# A nanobody against a YokE-like PH domain

A tyrosine projects from a strand of the YokE-like PH domain-containing protein of Haloferax sulfurifontis, and the CDR2 of the starting nanobody gathers around its ring. Neighbouring strands and a leucine-bearing loop make up much of the surrounding site. All structures and binding outcomes described here are computed, not measured.

Target sequence: MPSEEVQFSTDETFKYGGDEYHVYVTNDRFILYMERGLVRSKDDVQSWNLENIEKTDFEERGTVRKKGVLRLEMSNNRAIDLKGGAEDTKTVYQNMMQFIQ

Starting nanobody: QVQLVESGGGSVQAGGSLRLSCAASGYTSGILSIAWFRQAPGKGDERVAVIIPVIGKTNYADSVKGRFTISQDNAKNTVYLQMNSLKPEDTALYYCASAESDDDVGEYENWGQGTQVTVSS

Backbone model:
């Protein structure tokens, strides 16, 4: 039967490409999901196979209202940047480290 | 490769209900999303509902919200579209499509042949 299961997900959202997404990480994929009407949007759900993520970086910015940037570097030289609150973004980063070996 | 086969279409009077099925076979573990589309005579395609099976999330076009429900049966690799309170405007060829991971910018890779739904006054 299907072996893909959600291992980690977020209640908070993160900015990707100007829009807000929830993060879901499964044993196979990293998924961004946006809750809205979908008649014409192909961007409401996007995913990347974990095996194609070569490097994960986290950067904290600011001094008072700290923000976090999580960067996922793909095997095809593309990069995915997620932006959110520093602690929320760091939590995603830390959970990603369990799957990227 | 994934194969999709629709069933459950037919003729019904306005206000009636139908349930469509989209059975998936082949390499189904790679599916990210399954969507129902419809094409009415003389009109372009409209995506009416989508489900993301692994996370269980769904969404709907405004034209069918509250009347149509998409659902899944993981044991049967089948997605359903329950259509209630049908209107003559819902008359169309209904077909399902599936998409995999976004290496190719969210394009639907697999398409079914479709099942006709006709709603008479």

Numbering is sequential along each chain, with no antibody scheme, and the tyrosine is target Y33. Each trial modifies the best design so far, called the reference, and is compared with it.

## The target loop and the surroundings of Y33

Trial 1 changes G to N at position 106 in CDR3, where the glycine has no steady target contact. The substitution is predicted to be neutral and is not kept. The asparagine lies against target K42 and hydrogen bonds to its backbone, but binder N59 loses contact with target L38, which may offset the gain.

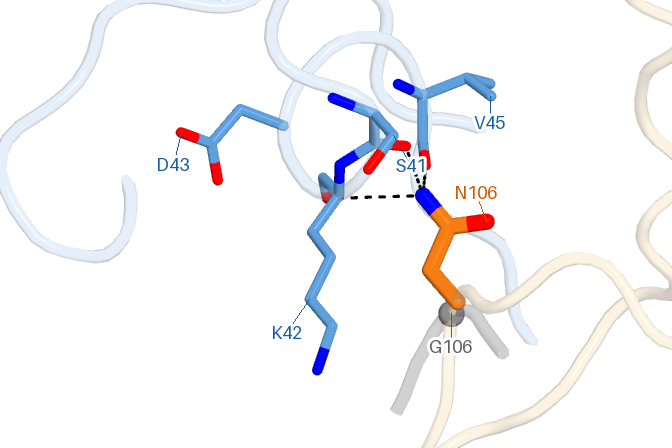
G to N at position 106 near target S41, K42, D43 and V45, with the old residue gray, the new one orange and the target blue. Throughout, dashed lines are the polar contacts of just the one model drawn; the discussion ignores those that don't recur across predictions.

Trial 2 substitutes N to E at position 59 in CDR2. The asparagine hydrogen bonds to target Y33 and the R36 backbone, and rests on L38. The variant is predicted to bind more weakly. Glutamate keeps the Y33 bond and touches target G37, but gives up R36 and L38. An amide can donate hydrogen bonds and a carboxylate cannot, which may matter beside this backbone.

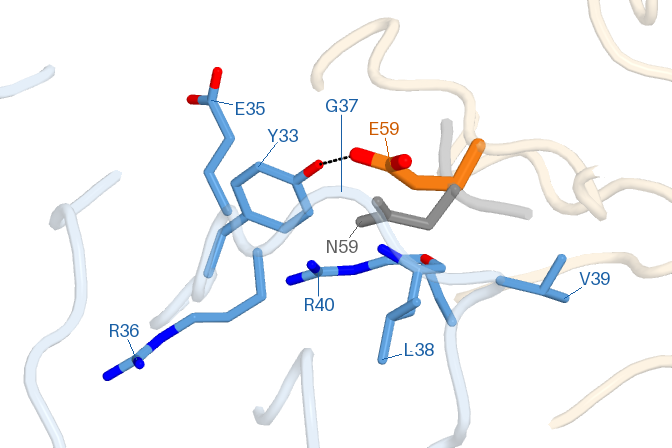
N to E at position 59, with target Y33 and the loop from E35 to R40.

Trial 3 makes I to K at position 55, a CDR2 residue nestled among target V6, Y24 and Y33. This is expected to reduce affinity greatly. No reliable binding arrangement emerges, so the new contacts are unknown, but burying a charge in this hydrophobic patch is probably costly.

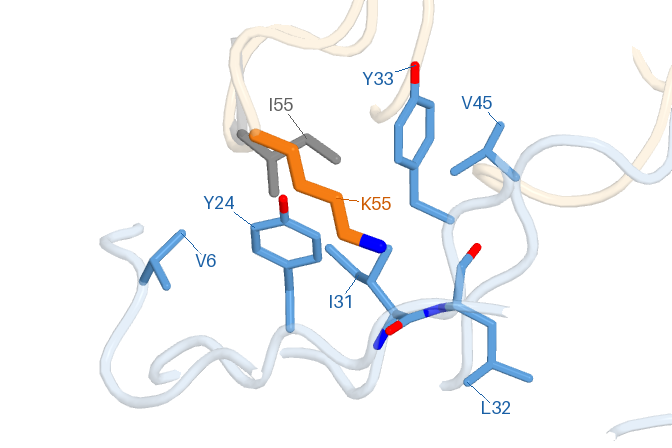
I to K at position 55, laid onto the earlier design's pose near target V6, Y24, I31 and Y33.

## The strand face under CDR1 and CDR2

Trial 4 introduces G to E at position 30 in CDR1, whose backbone hydrogen bonds to target R29. Predicted affinity is about the same, and the glycine stays. The glutamate only grazes R29, showing that nearby opposite charges need not form a salt bridge.

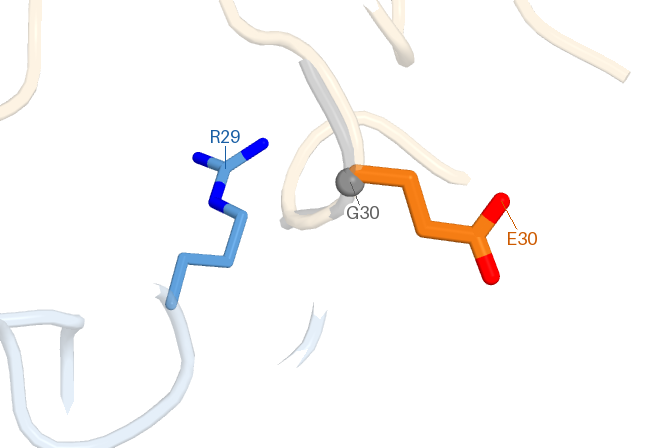
G to E at position 30, beside target R29.

Trial 5 changes I to W at position 52, where CDR2 sits on target Y33 and V45. The substitution is predicted to be deleterious. Tryptophan contacts target D44 and V45 but not Y33, and binder R47 and N59 both lose target L38. The large ring probably shifts the way the nanobody sits.

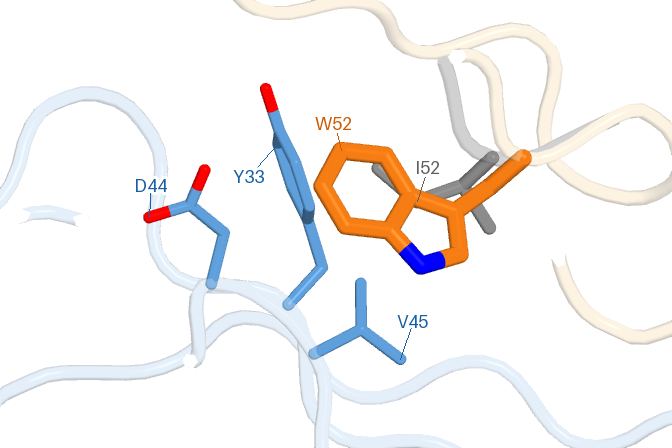
I to W at position 52, with target Y33, D44 and V45.

Trial 6 combines I to W at position 31 with I to D at position 52. The first isoleucine bonds through its backbone to target R29, and the second contacts target Y33 and V45. The pair is predicted to be strongly deleterious, and the complex cannot be modelled with confidence. A carboxylate against nonpolar surface is a plausible cause, although the two effects cannot be separated.

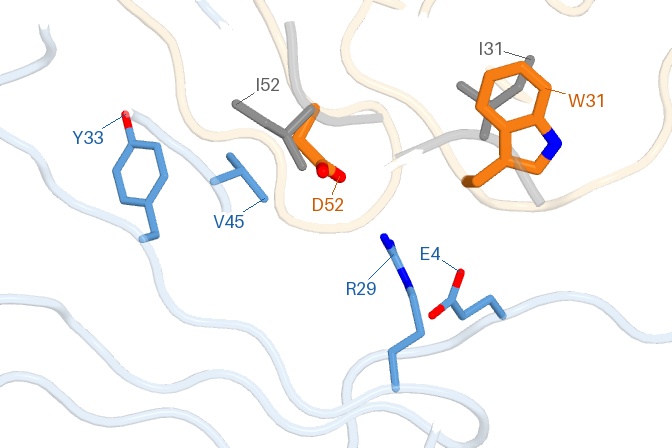
I to W at position 31 and I to D at position 52, with target E4, R29, Y33 and V45.

Trial 7 pairs I to V at position 52, again over target Y33 and V45, with E to A at position 109, a CDR3 residue without steady contact. This design is predicted to bind more tightly and becomes the reference, carrying both substitutions forward.

Valine keeps both contacts, while alanine makes no lasting one. Binder I55 now reaches target I31, the binder T58 backbone bonds to target Y33, and binder N59 bonds to the target E35 backbone. A smaller hydrophobic residue may let CDR2 settle closer, but neither substitution can be credited alone.

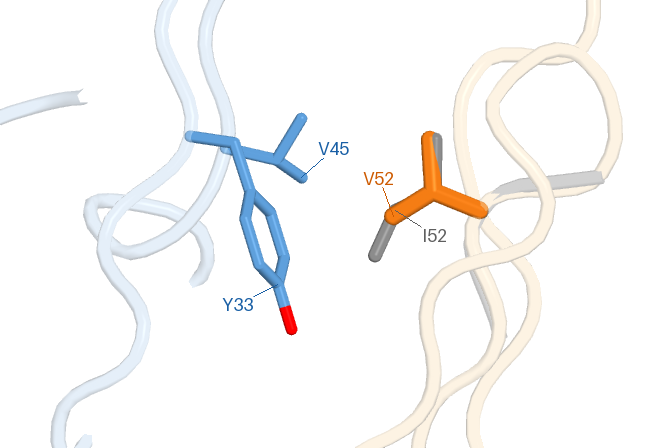
I to V at position 52, with target Y33 and V45.

Trial 8 substitutes L to F at position 32 in CDR1. The leucine lies across target I31, V45, Q46 and S47. Much weaker binding is predicted, with no dependable model of the complex. The rigid aromatic ring may not fit the space that leucine fills.

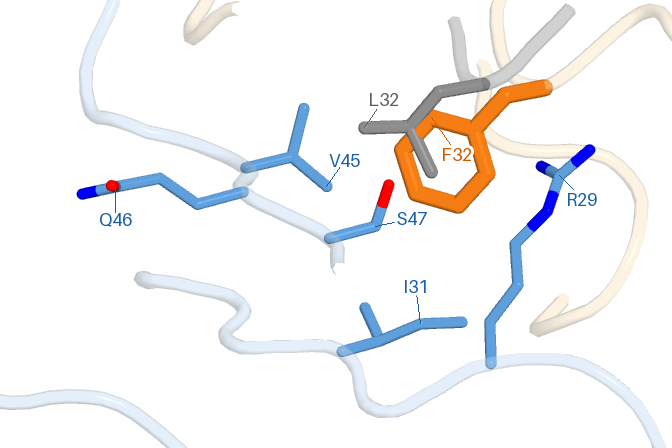
L to F at position 32, with target R29, I31, V45, Q46 and S47.

## CDR3 and the stretch from target K42 to W48

Trial 9 makes G to S at position 106, where the glycine now brushes target K42. No appreciable change in affinity is expected, so the reference stands. Serine only skims target S41, K42 and D43. The binder V105 backbone gains a bond to target K42 while binder N59 loses its bond to target E35, perhaps an even exchange.

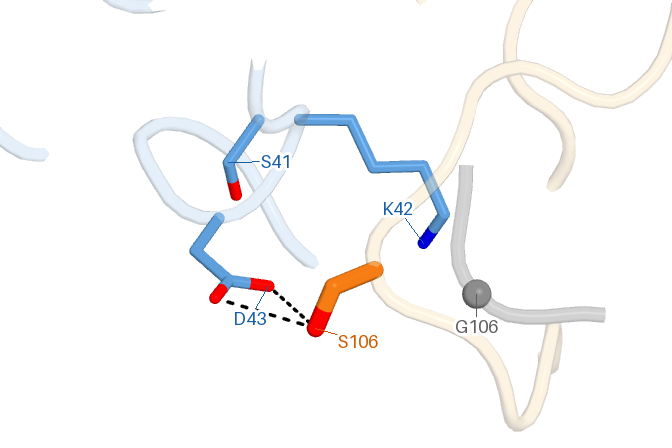
G to S at position 106, with target S41, K42 and D43.

Trial 10 changes D to M at position 102, whose backbone hydrogen bonds to that of target S47. The predicted effect is neutral, and aspartate is retained. Methionine rests against target S47 and W48, but the backbone bond is gone and binder Y108 leaves target K42. The new packing may merely repay those losses.

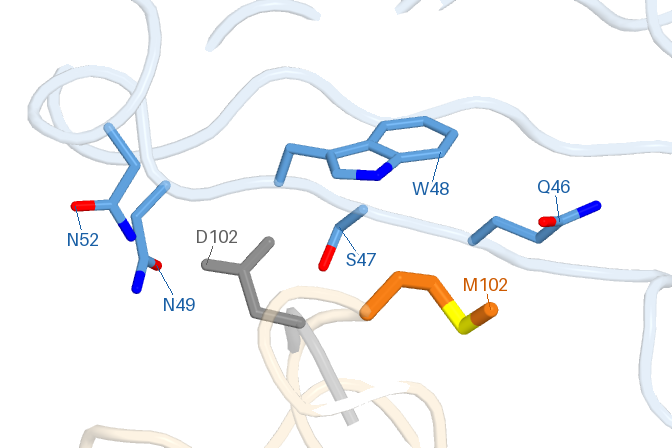
D to M at position 102, with target Q46, S47, W48, N49 and N52.

Trial 11 combines V to P at position 50 and V to Y at position 52. Of these CDR2 valines, the first touches target L38 and the second target Y33 and V45. Together the substitutions are expected to reduce affinity. Proline loses L38, while tyrosine keeps its neighbours and bonds to target D44. Elsewhere, hydrogen bonds from binder T58 and N59 disappear, as does the contact of binder L32 with target Q46. Bulk at position 52 would echo trial 5, but proline could also distort the binder's strand.

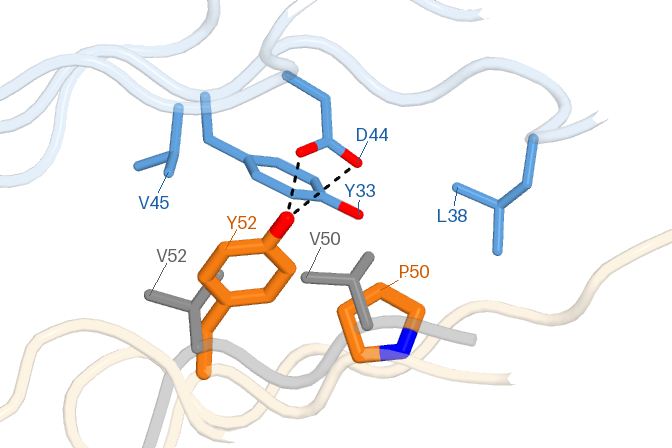
V to P at position 50 and V to Y at position 52, with target Y33, L38, D44 and V45.

Trial 12 substitutes Y to I at position 108, where the CDR3 tyrosine leans on target K42. The variant is predicted to bind more weakly. Isoleucine makes no steady contact, probably because it lacks the reach and flat face that let a ring lie along a lysine.

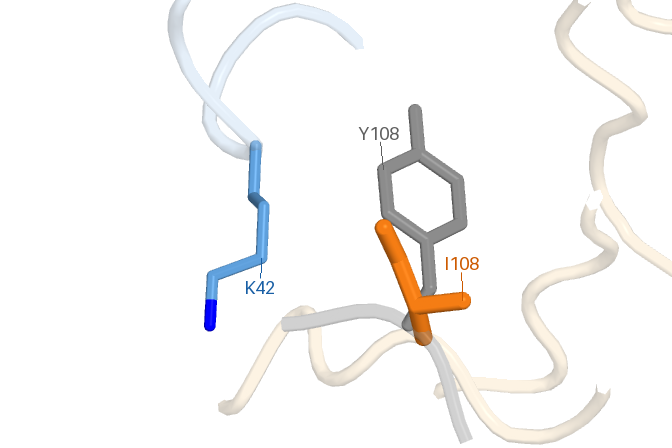
Y to I at position 108, beside target K42.

## The aromatic patch and the edges of the site

Trial 13 changes I to L at position 55, which in the reference contacts target V6, Y24, I31 and Y33. The substitution is predicted to be beneficial and joins the reference. Leucine keeps all of these except V6, and the two hydrogen bonds gained in trial 7 vanish. The contacts do not explain the improvement, though leucine's branching may fit the patch with less strain.

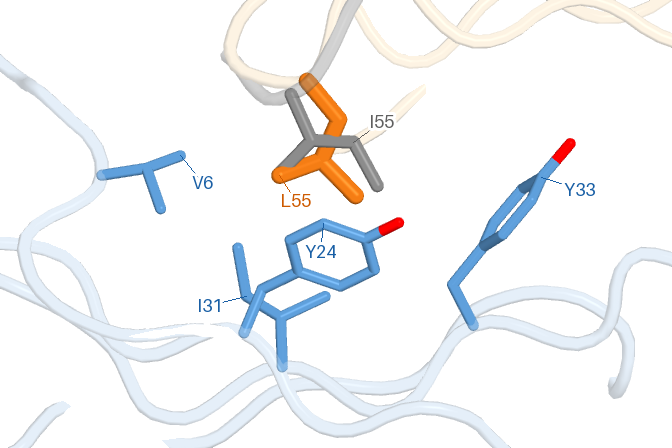
I to L at position 55, with target V6, Y24, I31 and Y33.

Trial 14 makes T to V at position 28, a CDR1 residue with no lasting target contact. It is predicted to be neutral and is left behind. Valine does not engage the target either, so replacing the hydroxyl with a methyl group presumably matters little.

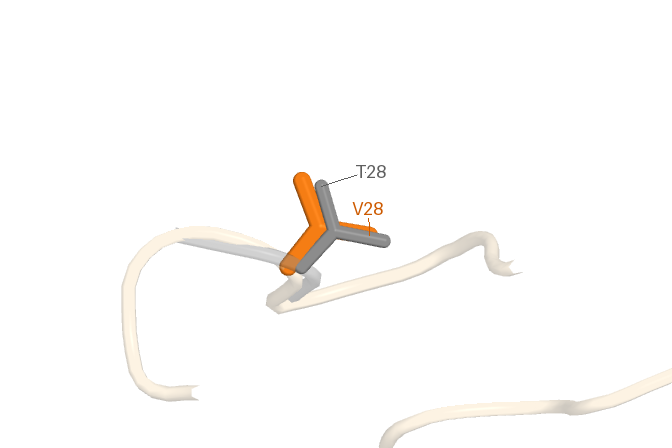
T to V at position 28, with no target residue close enough to draw.

Trial 15 applies G to S at position 106 to the current reference, whose glycine lightly touches target K42 and D43. Expected affinity is essentially unchanged, and glycine remains. Serine bonds to the K42 backbone and to D43, and binder V105 also bonds to K42. However, binder R47 and V50 lose target L38, and binder N59 loses target G37. As before at this position, gains on one part of the loop seem to be paid for on another.

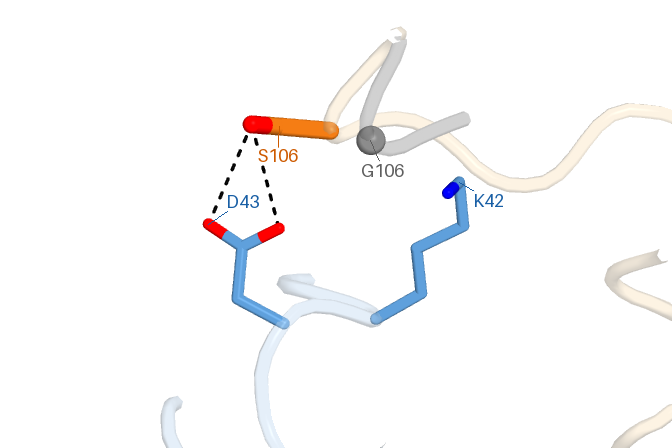
G to S at position 106, with target K42 and D43.

Trial 16 substitutes K to I at position 57. This CDR2 lysine lies on target Y33 and forms a salt bridge with target E35. The change is predicted to be deleterious. Isoleucine contacts target Y24 and Y33 but cannot pair with E35, and binder V50, L55 and N59 lose target L38, Y33 and G37 respectively. Lysine probably suits this spot because it offers both a nonpolar stem and a charged tip.

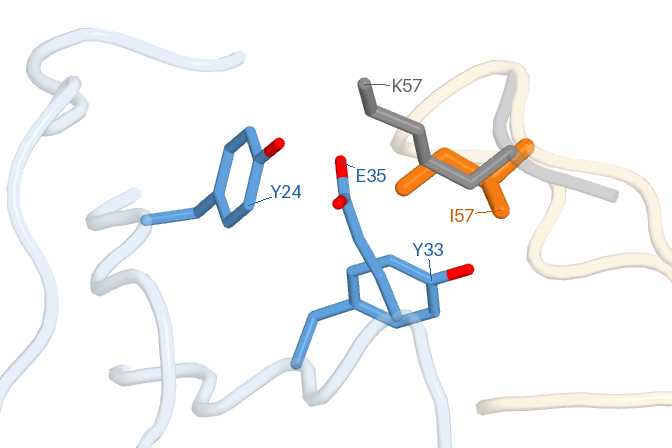
K to I at position 57, with target Y24, Y33 and E35.

Trial 17 changes D to G at position 104 in CDR3, where the aspartate forms a salt bridge with target R78. This is expected to enhance affinity, and the variant becomes the reference. The backbones of binder S101, D103 and G104 now hydrogen bond to target S47, while S101 gives up its earlier contacts with target R29 and S47 and gains a bond to the S47 backbone. Glycine allows backbone angles that other residues resist, which may let the loop fit along the strand.

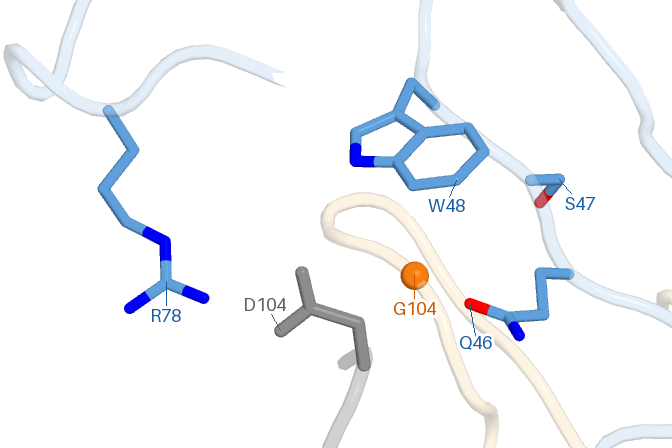
D to G at position 104, with target Q46, S47, W48 and R78.

## The interface as a whole

The best design carries I to V at position 52, I to L at position 55, D to G at position 104 and E to A at position 109. It is predicted to bind far more tightly than the starting nanobody, and its interface is modelled with confidence.

Final nanobody: QVQLVESGGGSVQAGGSLRLSCAASGYTSGILSIAWFRQAPGKGDERVAVIVPVLGKTNYADSVKGRFTISQDNAKNTVYLQMNSLKPEDTALYYCASAESDDGVGEYANWGQGTQVTVSS

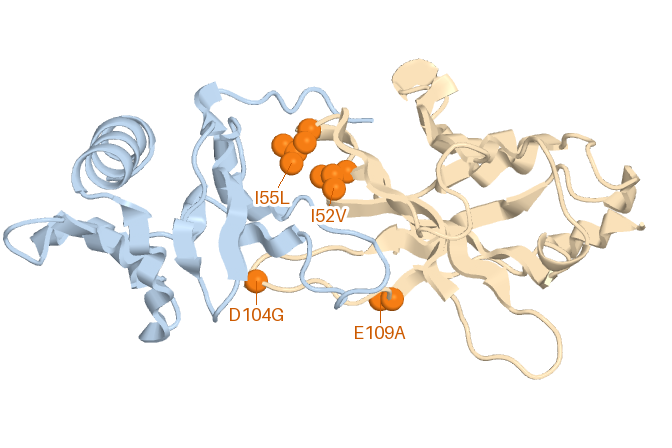
The final complex, with the target pale blue, the binder pale orange and the side chains that differ from the start as orange spheres.

The predictions favor aliphatic side chains of modest size on the target surface formed by Y24, I31, Y33 and V45: leucine at binder positions 32 and 55, and valine at 52, although that valine is tested only alongside alanine at 109. Around this core, they favor lysine at 57 to reach target E35, asparagine at 59 for the target R36 backbone, and tyrosine over isoleucine at 108. Binder R47 and V50 cover target L38, while the CDR1 backbone holds target R29.

In CDR3, the predictions favor glycine at 104, with the loop's backbone bonded to target S47 and binder D103 paired with target R78. The substitutions tried at 28, 30, 102 and 106 bring no predicted advantage. The changes to avoid are a bulky ring at 32 or 52, a charge at 55 and possibly 52, an acid at 59, and loss of the lysine at 57.